User: The target is a DUF1971 domain-containing protein from Pseudomonadota: MTAPYKSTPQFTENSLPDALRNAHNTKEGVWGLLVVEEGTVRLVFHDPARTIHVRPDQPAVIPPQAIHHVEIDGPMRMHVEFYQSEPSPPVA

The starting nanobody, numbered sequentially along its chain, is: EVQLVESGGGLVQPGGSLRLSCAASGFNFDDHFMSWVRQAPGKGLEWVATIFGDDIIIDYVDSVKGRFTISRDNAKKSLYLQMNSLRAEDTAVYYCAKDVTSDLKGFYRGQGTLVTVSS

Predicted starting complex, target first:
């Protein structure tokens, strides 16, 4: 697993930028990893439509150019990491 | 302390162009979402565009797509908005903003720069 080349600051339910709450995508070649430190958020992909509930032990991979947004499910802390190749998050 | 200083506004005719600049200091500019928001006379704030990283994420309100281009120069800690094909409804005070939330509150912004589009 490589290190991220860019990361956002940590966000809460009160500080999550509007850009992440509306339909958006990363540029070609850039992978995202949504990391939740506390609480949960919903990661909603638009095509194909699906929703992932992201919890602290289950960071979610966001492929390049995939249209998505984040929905808030109550109190939380999260950040996003960016990679130039597919990340391999720790999973069971 | 966070400081954001906008410049480049002015009076321009419909169809014209302007380039806005924002000088940022007091925070790690490279790691934050930067946005332009605007306020037309007597109206509330409207989000215009957002950029993260050099160009990792870029988005615009529908009314400016194809006409405005947001960019940044992380070495110069500067944010830009190239505005082309300007229309009367683009008349507003334009603000450079850090980490804008959906309620358009609780974010840092500068003093603004006035853009007037009028014959």
């Amino acid at each position: 697993m490589t290190a991220p080349y860019k990361s956002t600051p940590q966000f809460t339910e009160n500080s999550l930028p509007d850009a992440l709450r509306n339909a958006h995508n990363t540029k070609e070649g850039v992978w995202g990893l949504l990391v939740v430190e506390e609480g949960t958020v919903r990661l909603v992909f638009h095509d194909p439509a699906r929703t992932i509930h992201v919890r602290p032990d289950q960071p979610a991979v966001i492929p390049p150019q995939a249209i998505h947004h984040v929905e808030i499910d109550g109190p939380m802390r999260m950040h996003v990491e960016f990679y130039q190749s597919e990340p391999s998050p720790p999973v069971a | 302390e966070v400081q954001l200083v906008e410049s480049g506004g002015g009076l321009v005719q419909p169809g014209g162009s302007l380039r806005l600049s924002c000088a940022a200091s007091g925070f790690n500019f490279d790691d934050h979402f930067m946005s332009w928001v605007r306020q037309a006379p007597g109206k509330g704030l409207e989000w215009v565009a957002t950029i993260f990283g050099d160009d990792i994420i870029i988005d615009y309100v529908d009314s400016v797509k194809g006409r405005f281009t947001i960019s940044r120069d992380n070495a110069k800690k500067s944010l830009y908005l190239q505005m082309n094909s300007l229309r009367a409804e683009d008349t507003a005070v334009y603000y450079c903003a850090k980490d804008v939330t959906s309620d358009l509150k609780g974010f840092y912004r500068g003093q603004g720069t006035l853009v007037t589009v009028s014959s």

Model: All structures here, and all verdicts on whether a mutation strengthens, weakens or maintains binding, are computed rather than measured.

User: What does F52R/S102D do to the nanobody?

Model: It is predicted to bind far worse, and no reliable complex emerges. In the parent sequence, Phe52 lies against the target's Lys6, Thr8 and Phe82, while Ser102 touches the target's Asp18 and hydrogen-bonds to its Arg21. Arginine near target Lys6 and aspartate near target Asp18 could each meet repulsion, but their effects cannot be separated.

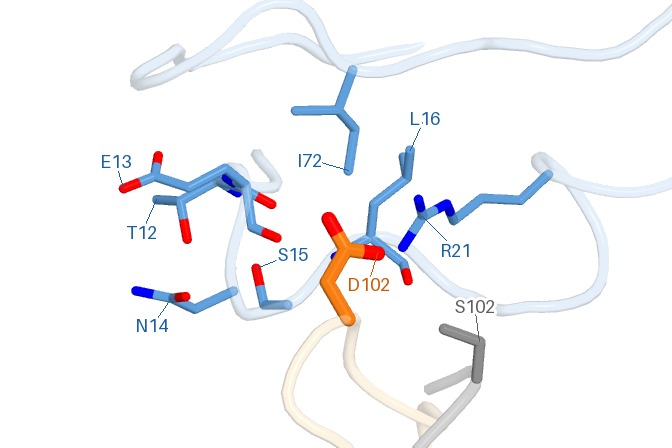
S102D laid onto the parent's pose, with the old side chain gray, the new one orange and target residues including Asn14, Ser15 and Arg21 blue. Here and below, any dashes link polar atoms that lie close in one sampled model; the text follows the consensus of the predictions, so the two can differ.

User: How about I57Q/V100L?

Model: This ranks far worse than the parent sequence. Binder Ile57 rests on the target's His24 and Phe82, and Val100 shares a backbone hydrogen bond with target Asp18. The variant cannot be placed with confidence. Since leucine can make the same backbone bond, putting polar glutamine against those rings seems the likelier problem.

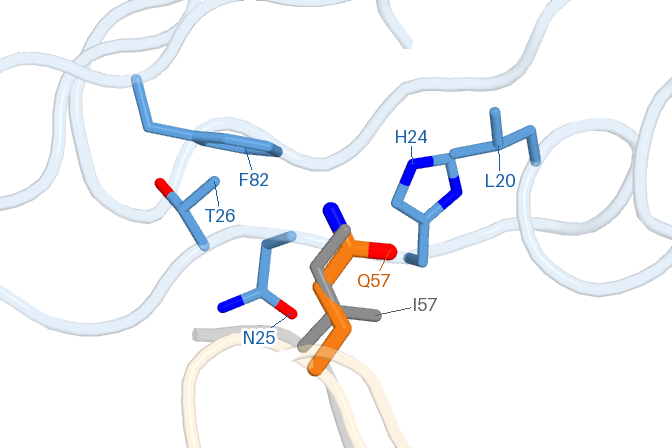
I57Q beside target Leu20, His24 and Phe82.

User: And D31L/I57Y?

Model: Predicted binding is worse. Binder Asp31 forms a salt bridge with target Lys6, whereas leucine only grazes the target's Ser7, Thr8 and Pro9. Tyr57 keeps target His24 but trades Phe82 for Ala19, and binder Thr50 loses its own contact with that alanine. The missing charge pair and the shifted packing may both contribute.

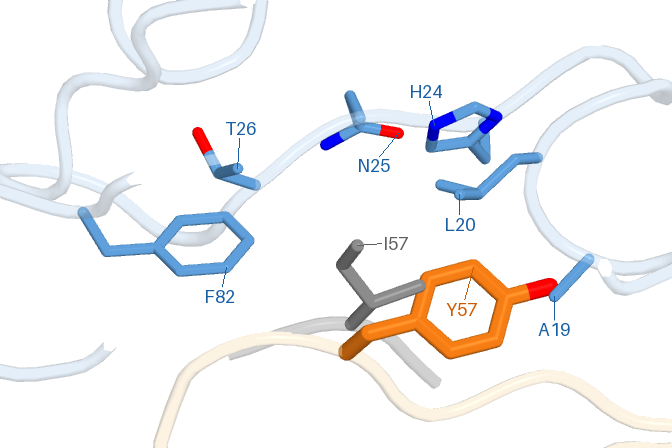
I57Y with target Ala19, His24 and Phe82.

User: What happens with D55Q/S102Y?

Model: It ranks about the same, so the parent sequence stays. Binder Asp55's salt bridge to target Lys27 gives way to a faint glutamine contact, though binder Asp54 gains a backbone hydrogen bond to that lysine. Tyr102 leans on target Arg21 where serine hydrogen-bonds to it. The salt bridge appears dispensable, or its loss is offset.

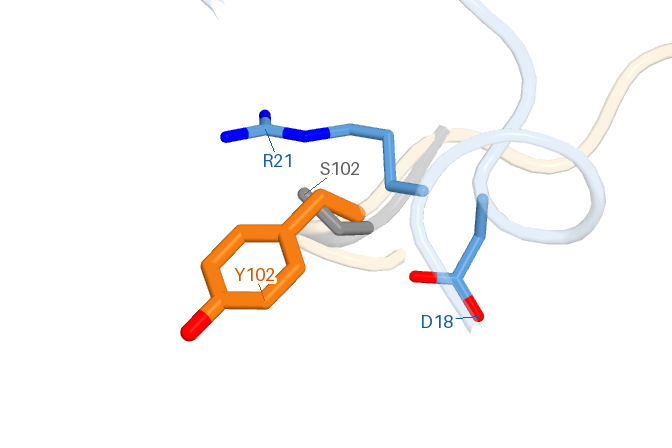
S102Y near target Asp18 and Arg21.

User: What does F33V/I57T give?

Model: A far worse ranking, with no dependable binding geometry. Binder Phe33 spreads across the target's Thr8, Phe11, Pro17, Ala19 and Leu20, a largely nonpolar patch that valine is probably too small to cover. Threonine at 57 also offers less hydrocarbon to target His24 and Phe82.

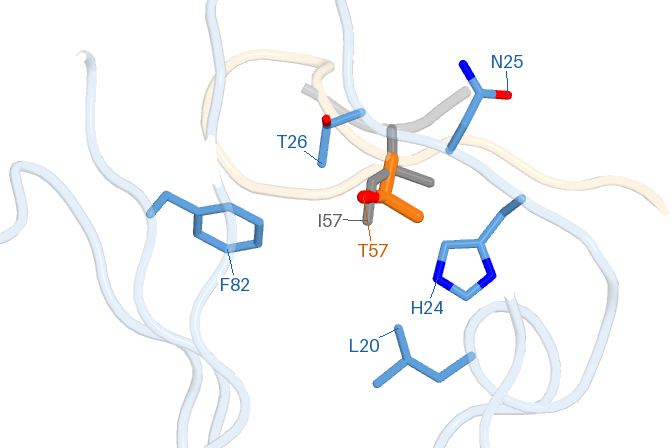
I57T next to target His24, Thr26 and Phe82.

User: How does D31G/F52L fare?

Model: It is predicted to bind far worse, and its placement is uncertain. Glycine removes the carboxylate that pairs with target Lys6. Leucine stays hydrophobic but lacks the flat ring that Phe52 sets against the same lysine and target Phe82, so both mutations may loosen one area.

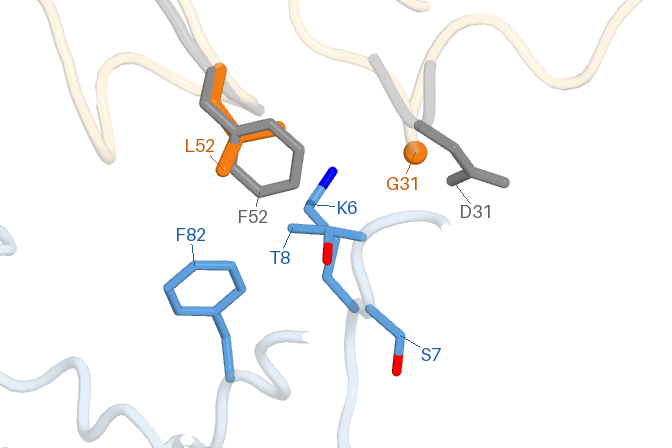
D31G/F52L with target Lys6, Thr8 and Phe82.

User: What about F52Y/I56A?

Model: The pair ranks far worse and yields no trustworthy pose. Binder Ile56 nestles among the target's Tyr5, Lys6, Thr26 and Phe82 while its backbone bonds to that of target Lys27. Alanine would give up much of this packing, and the added hydroxyl of Tyr52 may be hard to accommodate.

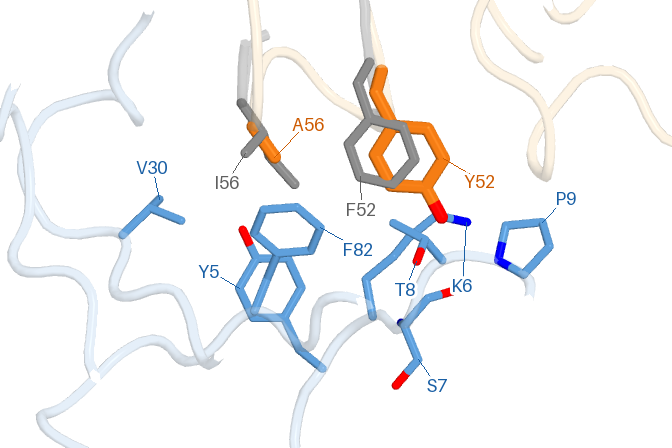
F52Y/I56A among target Tyr5, Lys6, Thr8 and Phe82.

User: Where does I57E/D59V land?

Model: It ranks worse than the parent sequence. Glu57 keeps target Phe82 but exchanges His24 for Thr26. Val59 reaches target Ala19 and His24, where aspartate only brushes Ala23. Binder Asp54 gains a backbone hydrogen bond to target Lys27, but Asp55 loses its packing and salt bridge there, and binder Phe33 leaves target Ala19. A charge at the hydrophobic 57 site may cost more than valine adds.

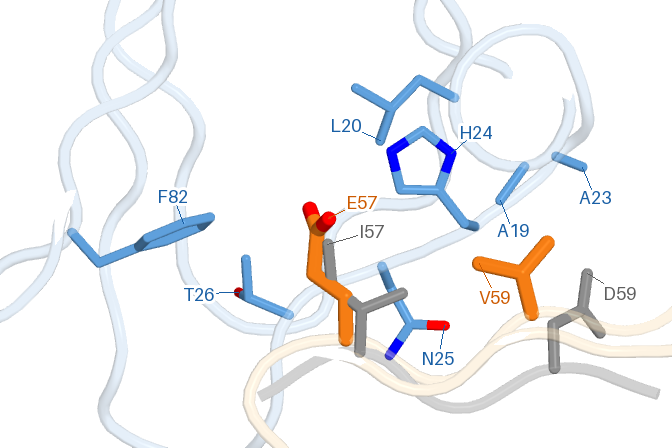
I57E/D59V with target Ala19, His24, Thr26 and Phe82.

User: What is the result of S102R/L104N?

Model: This is predicted to bind better and becomes the parent sequence. Arg102 forms a salt bridge with target Asp18, which serine merely touches, and hydrogen-bonds to target Asn22 and the backbone of Arg21. It also lies against that arginine, bringing like charges close. Binder Ile57 adds a contact with target Thr26. Neither leucine nor asparagine at 104 contacts the target steadily here, so Arg102 is the more visible explanation, though this step does not isolate it.

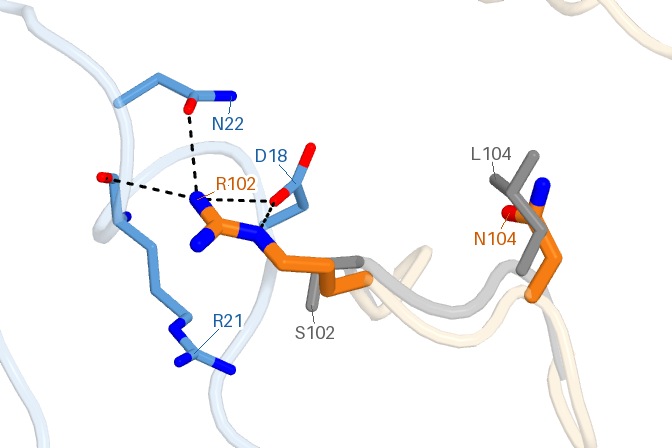
S102R/L104N with target Asp18, Arg21 and Asn22.

User: On that parent, what does F52L/I56T do?

Model: Expected binding is far worse, with no convincing complex. The binder's Phe52 and Ile56 both press on target Lys6 and Phe82. Removing the ring from one and making the other smaller and more polar plausibly undoes their shared packing.

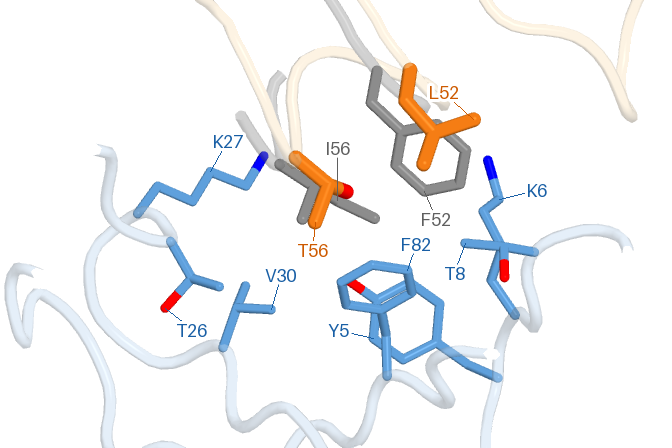
F52L/I56T beside target Tyr5, Lys6 and Phe82.

User: And F52R/I56L?

Model: It too ranks far worse, and the pose is unresolved. Arginine would bring positive charge toward target Lys6. Leucine matches isoleucine in size but branches differently, which may fit poorly between target Tyr5, Thr26 and Phe82, although the arginine alone could be responsible.

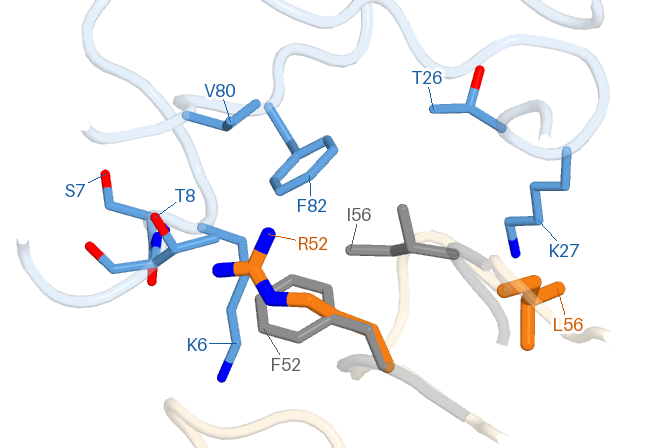
F52R/I56L laid onto the parent's pose, near target Lys6, Thr26 and Phe82.

User: How does G53A/R102M compare?

Model: Predicted binding is essentially unchanged, and the mutations are not kept. Ala53 settles against target Lys6, which glycine hardly reaches. Met102 gives up arginine's salt bridge but has packing and a backbone hydrogen bond with target Asp18. Binder His32 gains target Pro9, and binder Asp99 and Thr101 gain target Pro17, with Thr101 leaving Ser15. Added packing may balance the lost polar contacts.

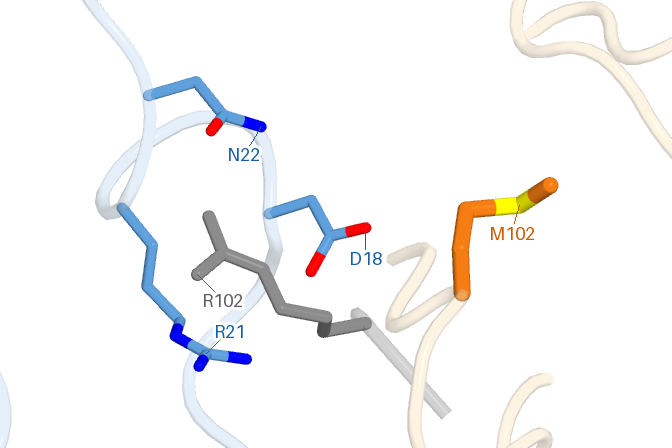
R102M near target Asp18, Arg21 and Asn22.

User: What comes of F33I/I56Q?

Model: The variant ranks far worse and has no reliable fit to the target. Isoleucine lacks the broad ring that Phe33 lays over target Phe11, Pro17, Ala19 and Leu20, while Gln56 would put an amide beside target Tyr5 and Phe82. Either could disrupt nonpolar packing.

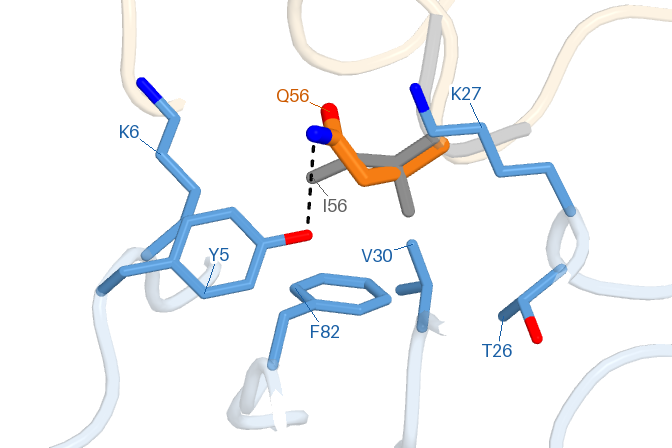
I56Q among target Tyr5, Lys6, Thr26 and Phe82.

User: What about I57V/R102Y?

Model: It is predicted to bind far worse. Valine, just one carbon smaller than Ile57, keeps target His24 but loses Thr26 and Phe82. Tyr102 only skims target Asp18 and Arg21, without arginine's salt bridge or hydrogen bonds. Tyrosine at 102 is tolerated alongside D55Q, which casts suspicion on the valine, though that comparison involves a different parent.

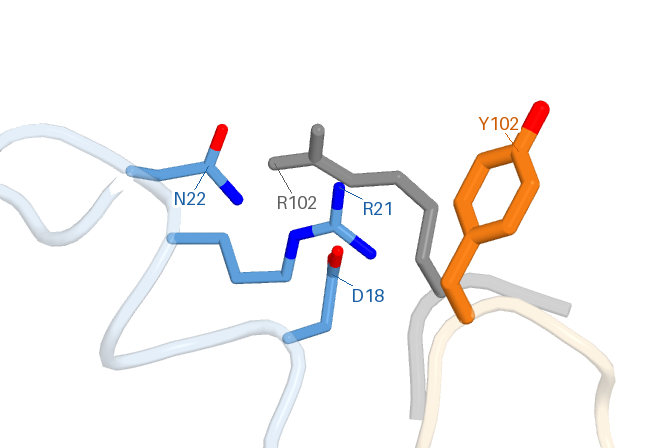
R102Y beside target Asp18, Arg21 and Asn22.

User: And F33Y/I56V?

Model: That step ranks far worse. Tyr33 retains phenylalanine's contacts and adds target Thr8. Val56 keeps the backbone bond to target Lys27 and touches Phe82, but no longer reaches Tyr5, Lys6 or Thr26. The binder also loses Asp31's salt bridge to target Lys6 and Ile57's contact with target Thr26. The losses suggest valine underfills its site, though a cost from the tyrosine hydroxyl remains possible.

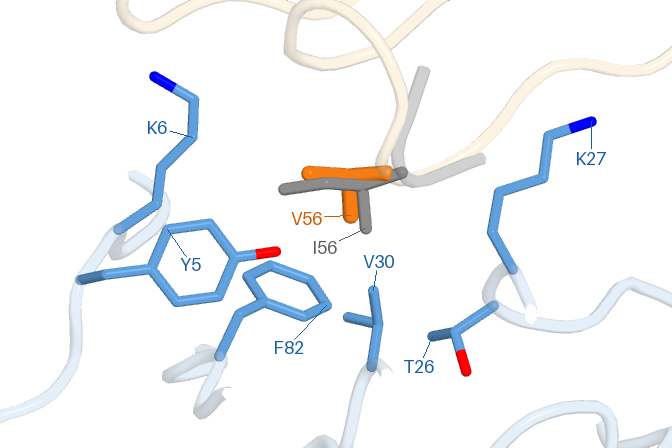
I56V with target Tyr5, Lys6, Lys27 and Phe82.

User: What does V100Y/T101N do?

Model: It ranks better, and both mutations are carried forward. Tyr100 preserves valine's backbone bond with target Asp18 and adds packing against it. Asn101 replaces threonine's contact with target Ser15 by a hydrogen bond to the backbone of target Leu16. Binder Arg102 loses its packing and hydrogen bond with target Arg21 but gains a backbone bond to Asp18, while binder Asp103 forms a salt bridge with that arginine. Binder Phe33 also picks up target Thr8. Together, the mutations seem to seat CDR3 better along this polar stretch.

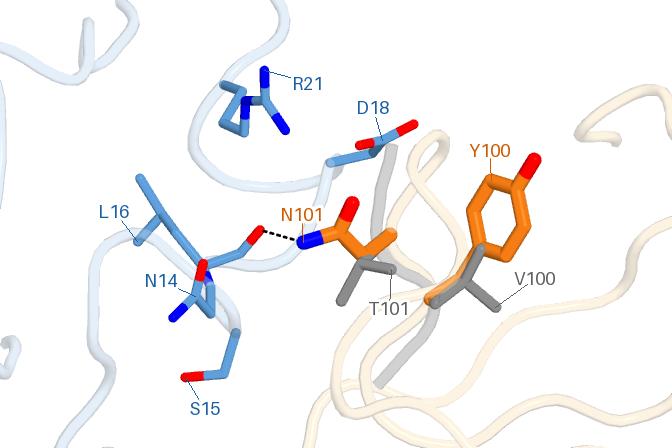
V100Y/T101N with target Ser15, Leu16, Asp18 and Arg21.

User: How does N101T/R102E fare from there?

Model: It ranks about level with the parent sequence, which is retained. Thr101 hydrogen-bonds to target Asp18 instead of Leu16. Glu102 keeps the backbone bond to target Asp18, but swaps the salt bridge for a like charge and loses target Asn22, and binder Tyr100 stops packing against the aspartate. These contacts would suggest a decline, so they do not explain the tie well.

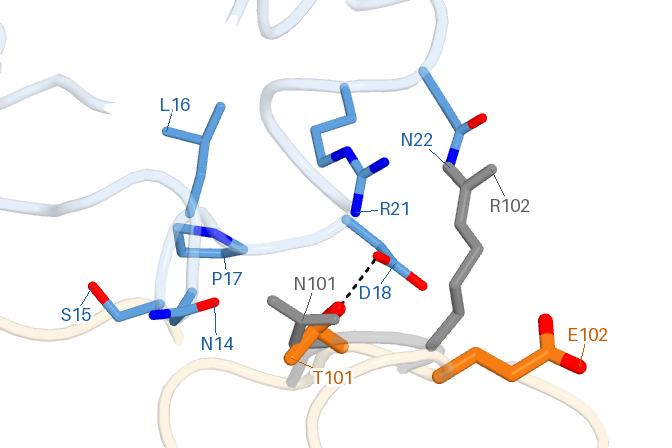
N101T/R102E near target Leu16, Asp18, Arg21 and Asn22.

User: What happens with R102S/K105P?

Model: The design is predicted to bind better and becomes the parent sequence. Ser102 loses arginine's salt bridge and its bond to target Asn22, but holds target Asp18 through backbone and side-chain hydrogen bonds, with no positive charge beside target Arg21. Pro105 drops lysine's contact with target Asn14, and binder Asp99 gains one with target Phe11. Relief of repulsion or a loop stiffened by proline might help, but neither is isolated.

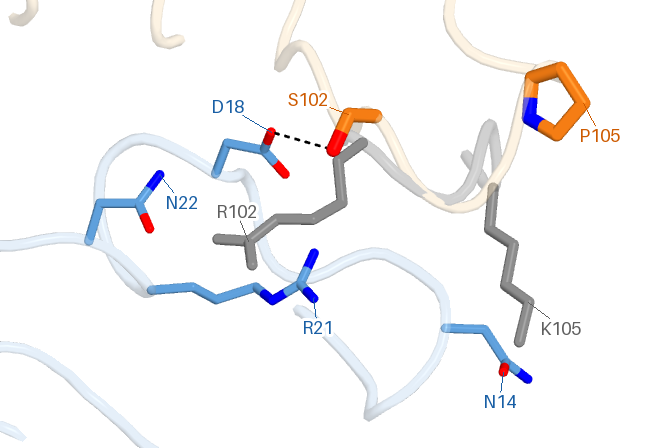
R102S/K105P with target Asn14, Asp18, Arg21 and Asn22.

User: Which design is best overall?

Model: The one carrying V100Y/T101N/L104N/K105P, with position 102 back to serine, which ranks far better than the start: EVQLVESGGGLVQPGGSLRLSCAASGFNFDDHFMSWVRQAPGKGLEWVATIFGDDIIIDYVDSVKGRFTISRDNAKKSLYLQMNSLRAEDTAVYYCAKDYNSDNPGFYRGQGTLVTVSS

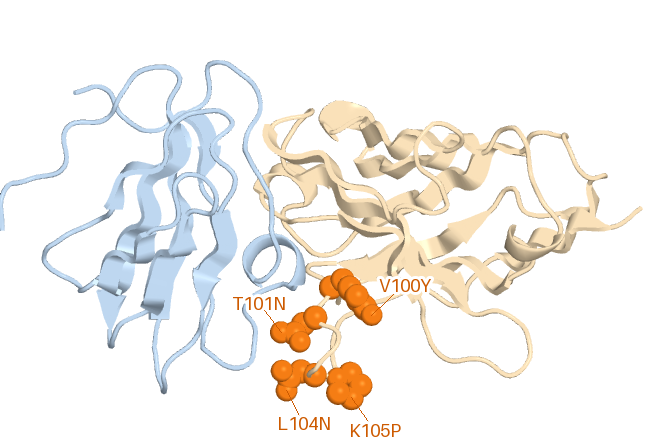
The whole final complex, with the target pale blue, the binder pale orange and the side chains of V100Y/T101N/L104N/K105P as orange spheres.

User: What does this target want from a binder?

Model: The predictions favor a closely fitted hydrophobic center in CDR1 and CDR2: Phe33 over target Phe11, Ala19 and Leu20, with Phe52, Ile56 and Ile57 gathered around target Phe82. Nearby, the binder's acidic Asp31 and Asp55 pair with target Lys6 and Lys27, although Asp55 appears replaceable.

In CDR3, they favor polar complementarity. Tyr100 supplies packing and a backbone bond to target Asp18, and Ser102 hydrogen-bonds to the same residue. Asn101 and Asn104 bond to the target backbone at Leu16 and Asn14, while Asn101 and acidic Asp103 engage target Arg21. Position 102 accepts varied side chains, and Pro105 may act through loop shape.

They disfavor shrinking, reshaping or adding polarity to binder positions 33, 52, 56 and 57. Those mutations always come paired with another, so individual costs are uncertain, but every variant that alters one of these positions is predicted to bind worse, even when the substitution looks conservative.